# Mutating a minibinder against a Pseudomonas transcriptional regulator

The target is a DNA-binding transcriptional regulator from the Pseudomonas syringae group.

Target sequence: MLNAHNVTSLCNLMSELYILLANAVAERWQSEDDLAPFMQSQQRLQASFEQQDVRMFVEESFNVMRAAYPFANNLYLEETVENLQPSMSRSYFLALEQRKAEMSEYLTLFGDMLAAVLTRDLAQIRVVLTRYCQRSCQLVLSALEAS

Starting binder: KMLTFDDFIEVVDELKDKVEDDEEDQELLEKIKDLLEKNPYASSKELMRFVSKIFKEHGNFSLFFEFLNLLLKKQK

The two are predicted to dock like this:
Amino acid sequence: MLNAHNVTSLCNLMSELYILLANAVAERWQSEDDLAPFMQSQQRLQASFEQQDVRMFVEESFNVMRAAYPFANNLYLEETVENLQPSMSRSYFLALEQRKAEMSEYLTLFGDMLAAVLTRDLAQIRVVLTRYCQRSCQLVLSALEAS
Amino acid sequence: KMLTFDDFIEVVDELKDKVEDDEEDQELLEKIKDLLEKNPYASSKELMRFVSKIFKEHGNFSLFFEFLNLLLKKQK
Repeated sequence: MLNAHNVTSLCNLMSELYILLANAVAERWQSEDDLAPFMQSQQRLQASFEQQDVRMFVEESFNVMRAAYPFANNLYLEETVENLQPSMSRSYFLALEQRKAEMSEYLTLFGDMLAAVLTRDLAQIRVVLTRYCQRSCQLVLSALEAS
Repeated sequence: KMLTFDDFIEVVDELKDKVEDDEEDQELLEKIKDLLEKNPYASSKELMRFVSKIFKEHGNFSLFFEFLNLLLKKQK
């Protein structure tokens, strides 16, 4: 069980880890095939939003970062994300299920991240993922307060 | 390869053809095209940031995602 301090600390760390992953994709993709998994993730996120399927939305939100692992080629980064992510994904799912309307904001931010990756815009990747993680942290913190 | 100004223009025109019957989307795409044409020396990063902002103001995720998909296909 995470308390408010530990949630904030975890979010701050996860934000930086996700930025490293997204930077690796942005720096190293060369072809349409390299980005196909991320474009497919966008389609699944959009579909889950349209179906109001929070479980599918959350699962895809975290699974898409795993598609970045081959670009980072860093087993320690991968292992660290895998170790920390389950607590975050469970808390995020429970919080988002209470606030389904917020799925559209996260979907917008994912589109912004893809746009930044497509133009290899590392500065924008940091802006977008920092915002994404701040919003998800606020969501989780508000759910902890209500319990 | 890098995305170019011409790639952005081509994708906007392709989208306009796809949404011929939607006045809101046509107006949005025309606004985007006007912005691109006013910034012919902007970098692809700057152009994308401008375009993304306009799409967000409209709120049409499906059109934005189609725009990105078509831009990706311009990469050779």

All structures and outcomes here are computed predictions, untested by experiment.

## D6Q

Asp6, in the binder's first helix, has no lasting contact with the target. The binder bearing D6Q is predicted to perform like the starting design, which remains the baseline, the best design so far. Gln6 finds no partner either, so the lost charge probably matters little.

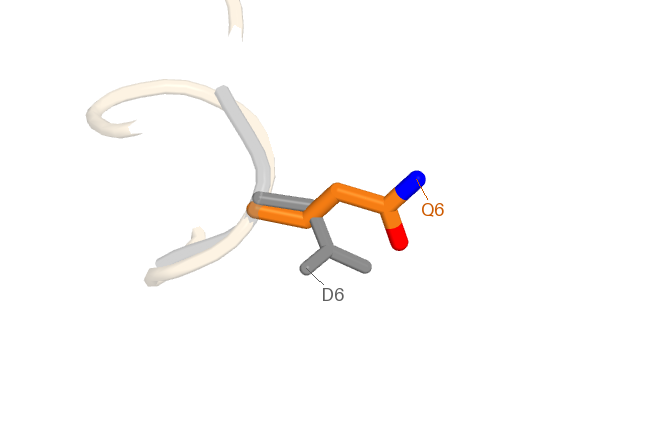
D6Q, with the old side chain in gray, the new in orange and no target residue near enough to draw in blue. Dashes in these pictures mark polar contacts in a single prediction; some don't hold up in repeat predictions, and the text doesn't count them.

## L3R, S52K and F64T

Binder Leu3, in a loop, rests on target Leu118. Ser52 in helix 3 grazes target Asp112 and Ala115, and Phe64 in helix 4 covers target Gly111. The predicted verdict is strongly detrimental, and the mutations are dropped. No reliable binding arrangement emerges. Long, charged side chains may suit this largely nonpolar patch poorly, but no single mutation can be blamed.

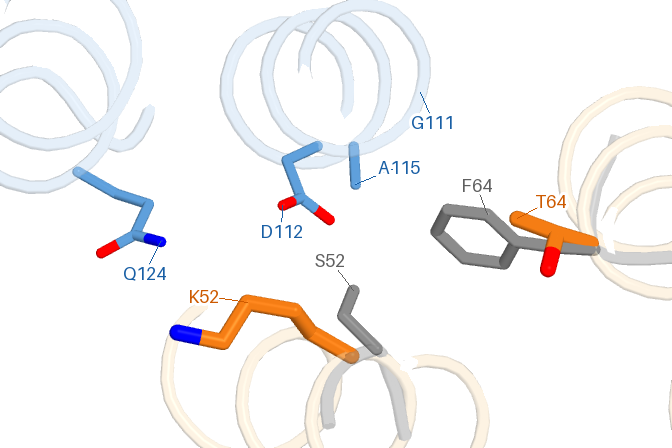
S52K and F64T, overlaid on the earlier pose beside target Gly111, Asp112 and Ala115.

## Q75F

Gln75, in the binder's C-terminal loop, lies against target Trp29. Our model suggests that Q75F greatly enhances recognition of the target. Phe75 keeps that contact and adds target Gln30, and its ring plausibly packs against tryptophan better than a polar amide does. This design becomes the baseline.

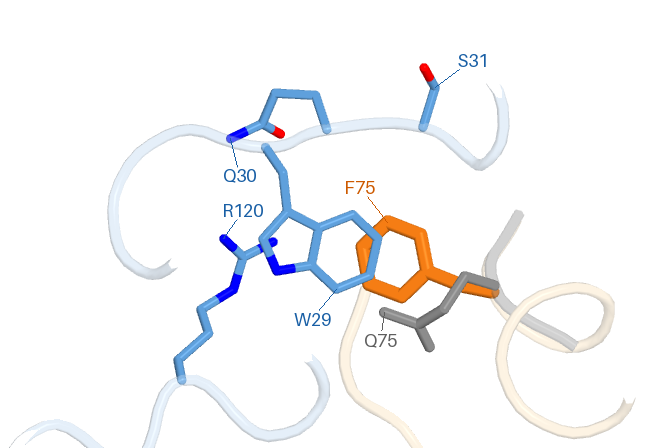
Q75F beside target Trp29 and Gln30.

## F65S

Phe65, in binder helix 4, leans on target Gln42. F65S is predicted to be neutral for binding and is not kept. Ser65 still touches that glutamine and hydrogen-bonds to it, perhaps offsetting the lost ring.

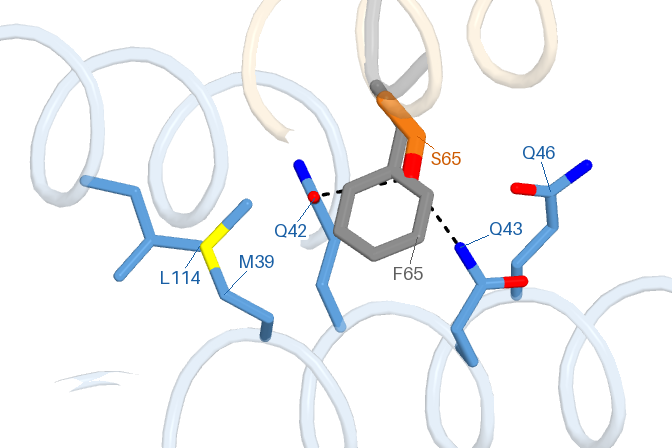
F65S near target Met39, Gln42 and Gln43.

## F61V

Phe61, also in helix 4, contacts target Ser104, Leu107 and Thr108. F61V leaves the modelled binder about as sticky as before, so the baseline stands. Val61 retains only target Leu107, suggesting that the other contacts are dispensable.

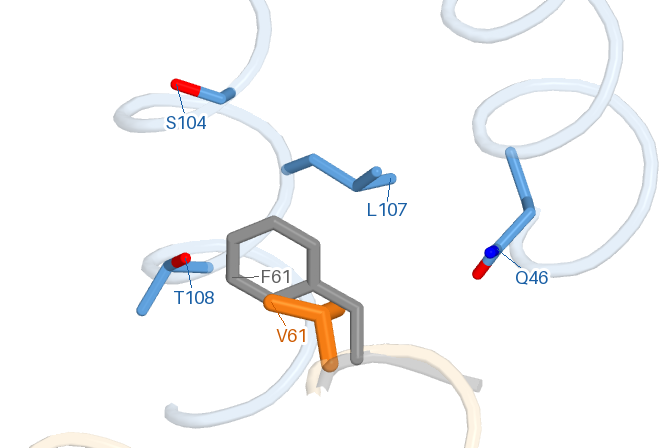
F61V with target Ser104, Leu107 and Thr108.

## F61Y

This mutation adds a hydroxyl to the same ring beside target Leu107. Carrying F61Y, the binder matches the baseline in predicted binding. Tyr61 meets target Gln46, Phe49 and Leu107, apparently an even exchange, and is not adopted.

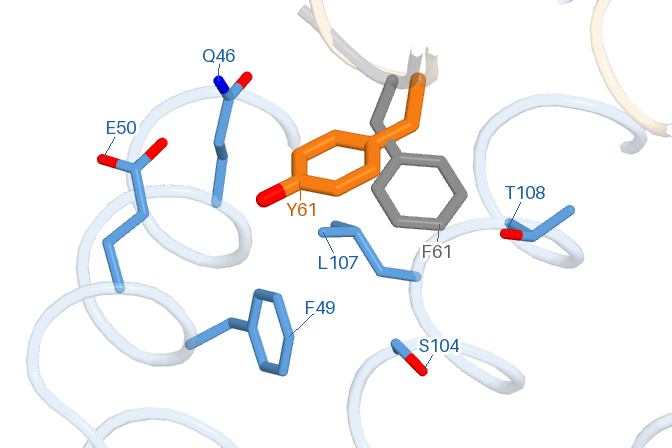
F61Y among target Gln46, Phe49 and Leu107.

## K45L, K56L and F75A

In binder helix 3, Lys45 touches target Asp121, while Lys56 contacts target Thr108 and forms a salt bridge with Asp112. Binder Phe75 sits on target Trp29 and Gln30. The design bearing all three mutations is predicted to fall far below the baseline and is discarded. It docks differently, with Leu45 and Ala75 against target Tyr76. Losing charges and a ring together may remove what holds the original orientation.

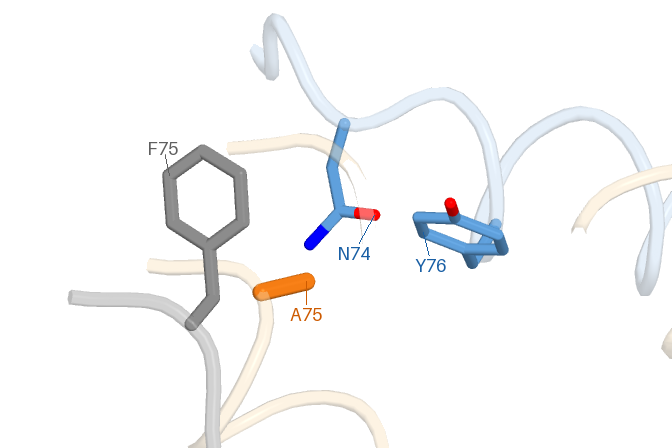
F75A near target Asn74 and Tyr76, with the old binder overlaid on the new pose.

## K45W

Here only binder Lys45, next to target Asp121, changes. The computed verdict on K45W is inconsequential, and lysine stays. Trp45 touches the same aspartate, so positive charge seems unnecessary at this position.

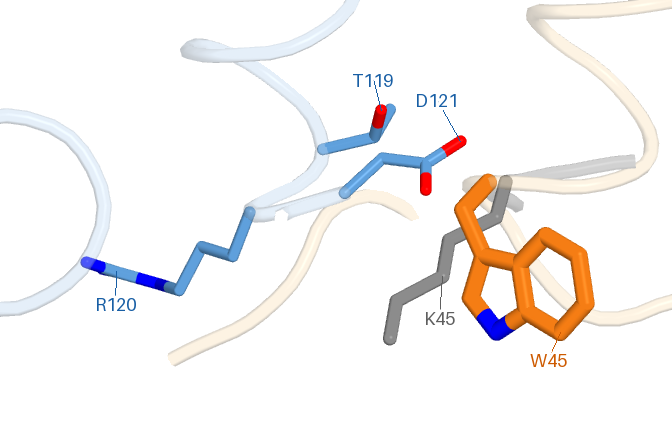
K45W beside target Thr119, Arg120 and Asp121.

## D6Q, E57D and F61Q

Binder Asp6 and Glu57 (helix 3) lack stable target contacts, whereas Phe61 meets target Ser104, Leu107 and Thr108. Our model suggests that these mutations hardly affect recognition, and the baseline holds. Gln61 only brushes the target, and binder Phe75 loses target Gln30, so that contact may not be essential.

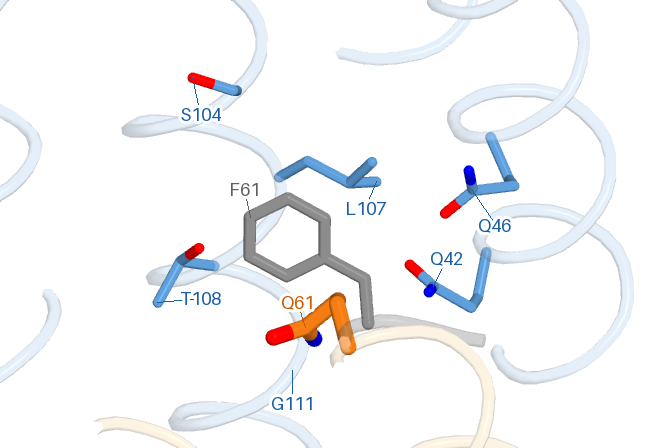
F61Q near target Gln46, Leu107 and Thr108.

## L3N, F65H and N69D

Binder Leu3, Phe65 and Asn69 (helix 4) touch target Leu118, Gln42 and Met39, respectively. The combination is computed to be neutral for binding and is set aside. His65 hydrogen-bonds to target Gln42 and Gln43, but Asn3 scarcely reaches target Leu118, and Asp69 brings negative charge near target Glu32. Gains and losses may cancel.

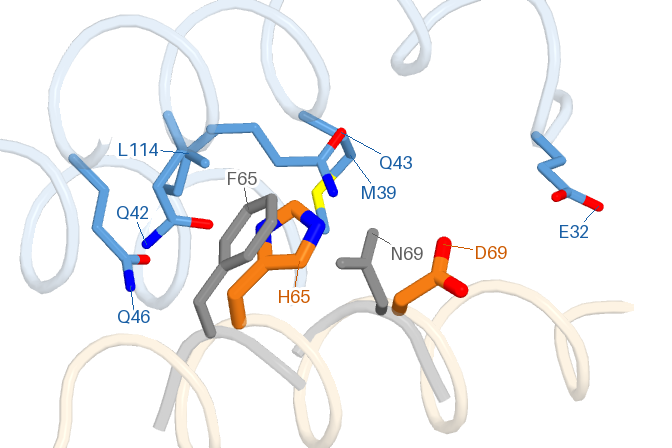
F65H and N69D with target Glu32, Met39, Gln42 and Gln43.

## K56I

Binder Lys56, which touches target Thr108 and pairs with Asp112, now changes alone. K56I renders the binder far less sticky in the prediction and is rejected. The binder shifts: Ile56 lies against target Asn83 and Leu84, with a backbone hydrogen bond to target Met1, while binder Leu3 and Leu71 leave target Leu118. The salt bridge probably helps keep the binder in place.

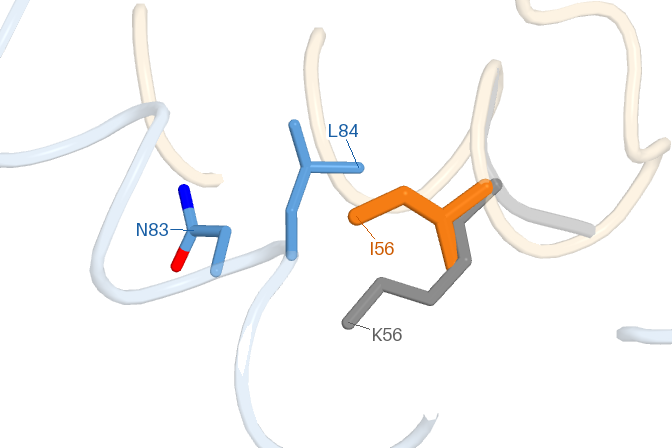
K56I by target Asn83 and Leu84, with the old binder overlaid on the new pose.

## F65L

Binder Phe65, against target Gln42, becomes aliphatic. With F65L, the binder is expected to bind about as well as the baseline, which is retained. Leu65 spans target Met39, Gln42 and Gln43, again suggesting that a ring is optional here.

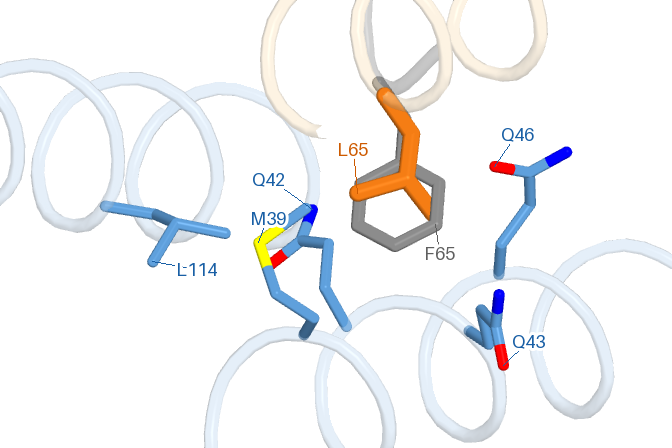
F65L facing target Met39, Gln42 and Gln43.

## F75Y

Binder Phe75, on target Trp29 and Gln30, gains a hydroxyl. The binder bearing F75Y is predicted to perform like the baseline and does not replace it. Tyr75 stays on target Trp29 and hydrogen-bonds to Arg120. The ring common to both residues is likely what counts.

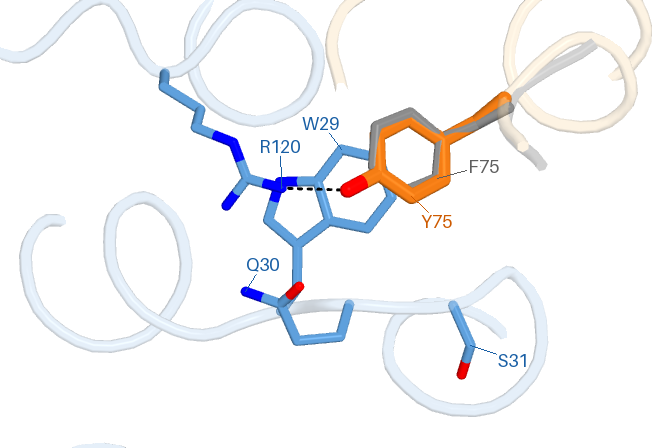
F75Y beside target Trp29 and Arg120.

## F64D

Binder Phe64 covers target Gly111. The predicted verdict on F64D is detrimental, so phenylalanine stays. Asp64 has no stable contact, and the bridge from binder Lys56 to target Asp112 disappears. Glycine leaves room for a large ring, whereas aspartate probably fails to fill that space and may repel the neighboring acid.

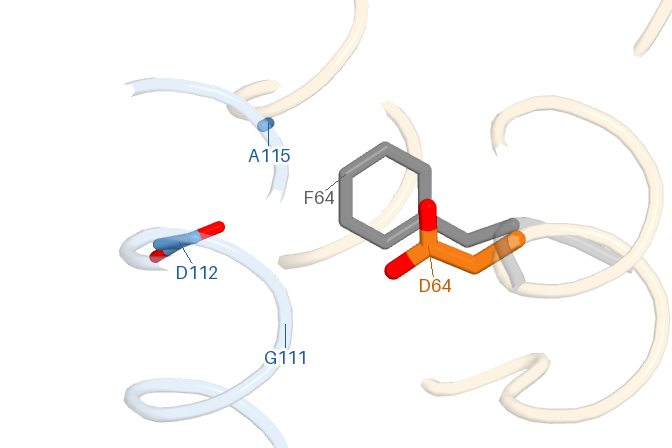
F64D opposite target Gly111, Asp112 and Ala115.

## F61S, L68Y and F75A

Binder Phe61 lies by target Leu107, Leu68 (helix 4) on target Ala115, and Phe75 on target Trp29 and Gln30. Our model suggests that this set severely hinders recognition, and it is dropped. Tyr68 gains contacts, including a hydrogen bond to the backbone of target Leu114, but Ser61 only skims target Gln46 and Ala75 hardly reaches target Trp29. Losing Phe75 is a plausible cause, though this design does not isolate it.

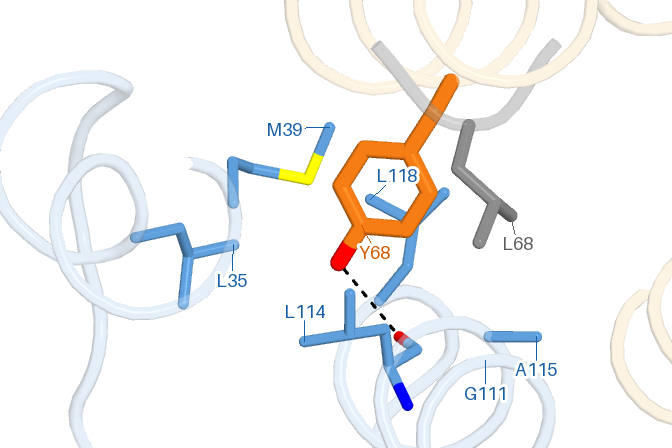
L68Y among target Met39, Leu114, Ala115 and Leu118.

## F61L, F64V and K73Y

Along binder helix 4, Phe61 lies by target Leu107, Phe64 covers target Gly111, and Lys73 grazes target Glu32. Together the mutations are predicted to be unfavorable for binding and are not kept. Leu61 holds target Leu107 and Thr108, and Tyr73 settles on target Glu32, but Val64 loses steady contact. As with F64D, lost bulk at position 64 may be responsible.

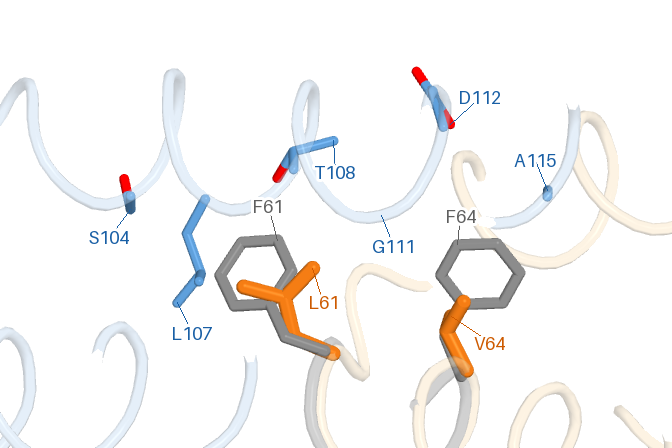
F61L and F64V near target Leu107, Thr108 and Gly111.

## M2T, L3F and F61Q

In the binder's N-terminal loop, Met2 has no regular partner and Leu3 touches target Leu118. Binder Phe61 contacts target Ser104, Leu107 and Thr108. Carrying these mutations, the binder outperforms the baseline in predicted binding and replaces it.

Thr2 meets target Trp29 and Arg120 and hydrogen-bonds to the backbone of target Leu118. Phe3 spans target Trp29 and Leu118, while Gln61 touches target Leu107 and hydrogen-bonds to Thr108. F61Q appears earlier in a neutral design, so the loop may supply the gain, but the contributions are not separated.

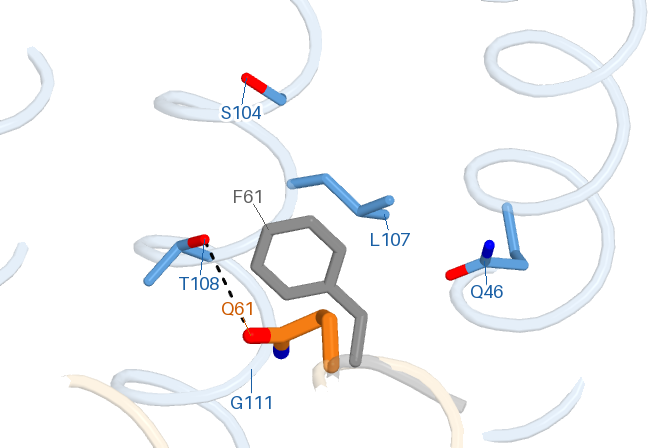
F61Q beside target Leu107 and Thr108.

## N69S

Binder Asn69 rests on target Met39. The binder bearing N69S is predicted to perform like the new baseline, so asparagine stays. Ser69 scarcely reaches the methionine, while binder Phe65 trades target Leu107 and Gly111 for Met39 and Gln43, possibly compensating.

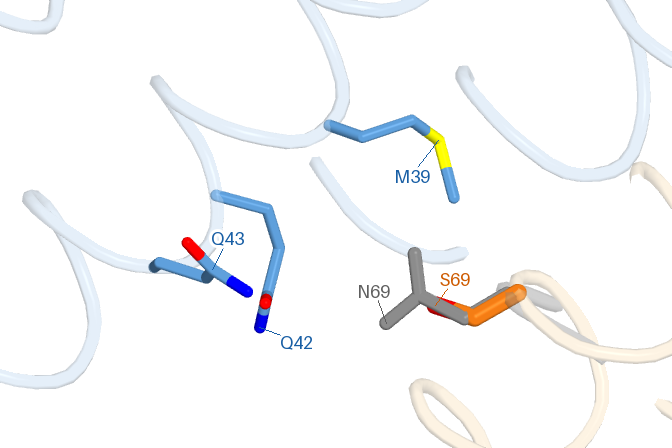
N69S near target Met39, Gln42 and Gln43.

## What the predictions favor

The best design carries M2T, L3F, F61Q and Q75F and is predicted to bind far better than the starting binder.

Final sequence: KTFTFDDFIEVVDELKDKVEDDEEDQELLEKIKDLLEKNPYASSKELMRFVSKIFKEHGNQSLFFEFLNLLLKKFK

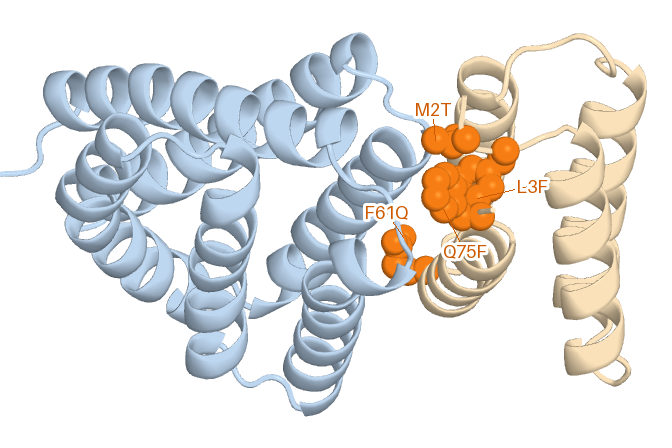
The final complex, with the target pale blue, the binder pale orange and the mutated side chains as orange spheres.

The predictions favor an aromatic ring, phenylalanine or tyrosine, at binder position 75 against target Trp29. They also favor Lys56 paired with target Asp112 and a bulky nonpolar Phe64 over target Gly111. Thr2 and Phe3, introduced together with Gln61, add contacts around target Trp29 and Leu118.

Binder Met48, Leu68 and Leu72 supply further nonpolar packing, and Arg49 forms a salt bridge with target Asp121, though none is tested alone. Binder positions 45, 61, 65 and 69 tolerate the single mutations tried, and extra contacts there do not by themselves signal better predicted binding.

The changes to avoid are a nonpolar residue at binder position 56, an acidic one at 64 and, judging from combined mutations, small side chains at 64 or 75.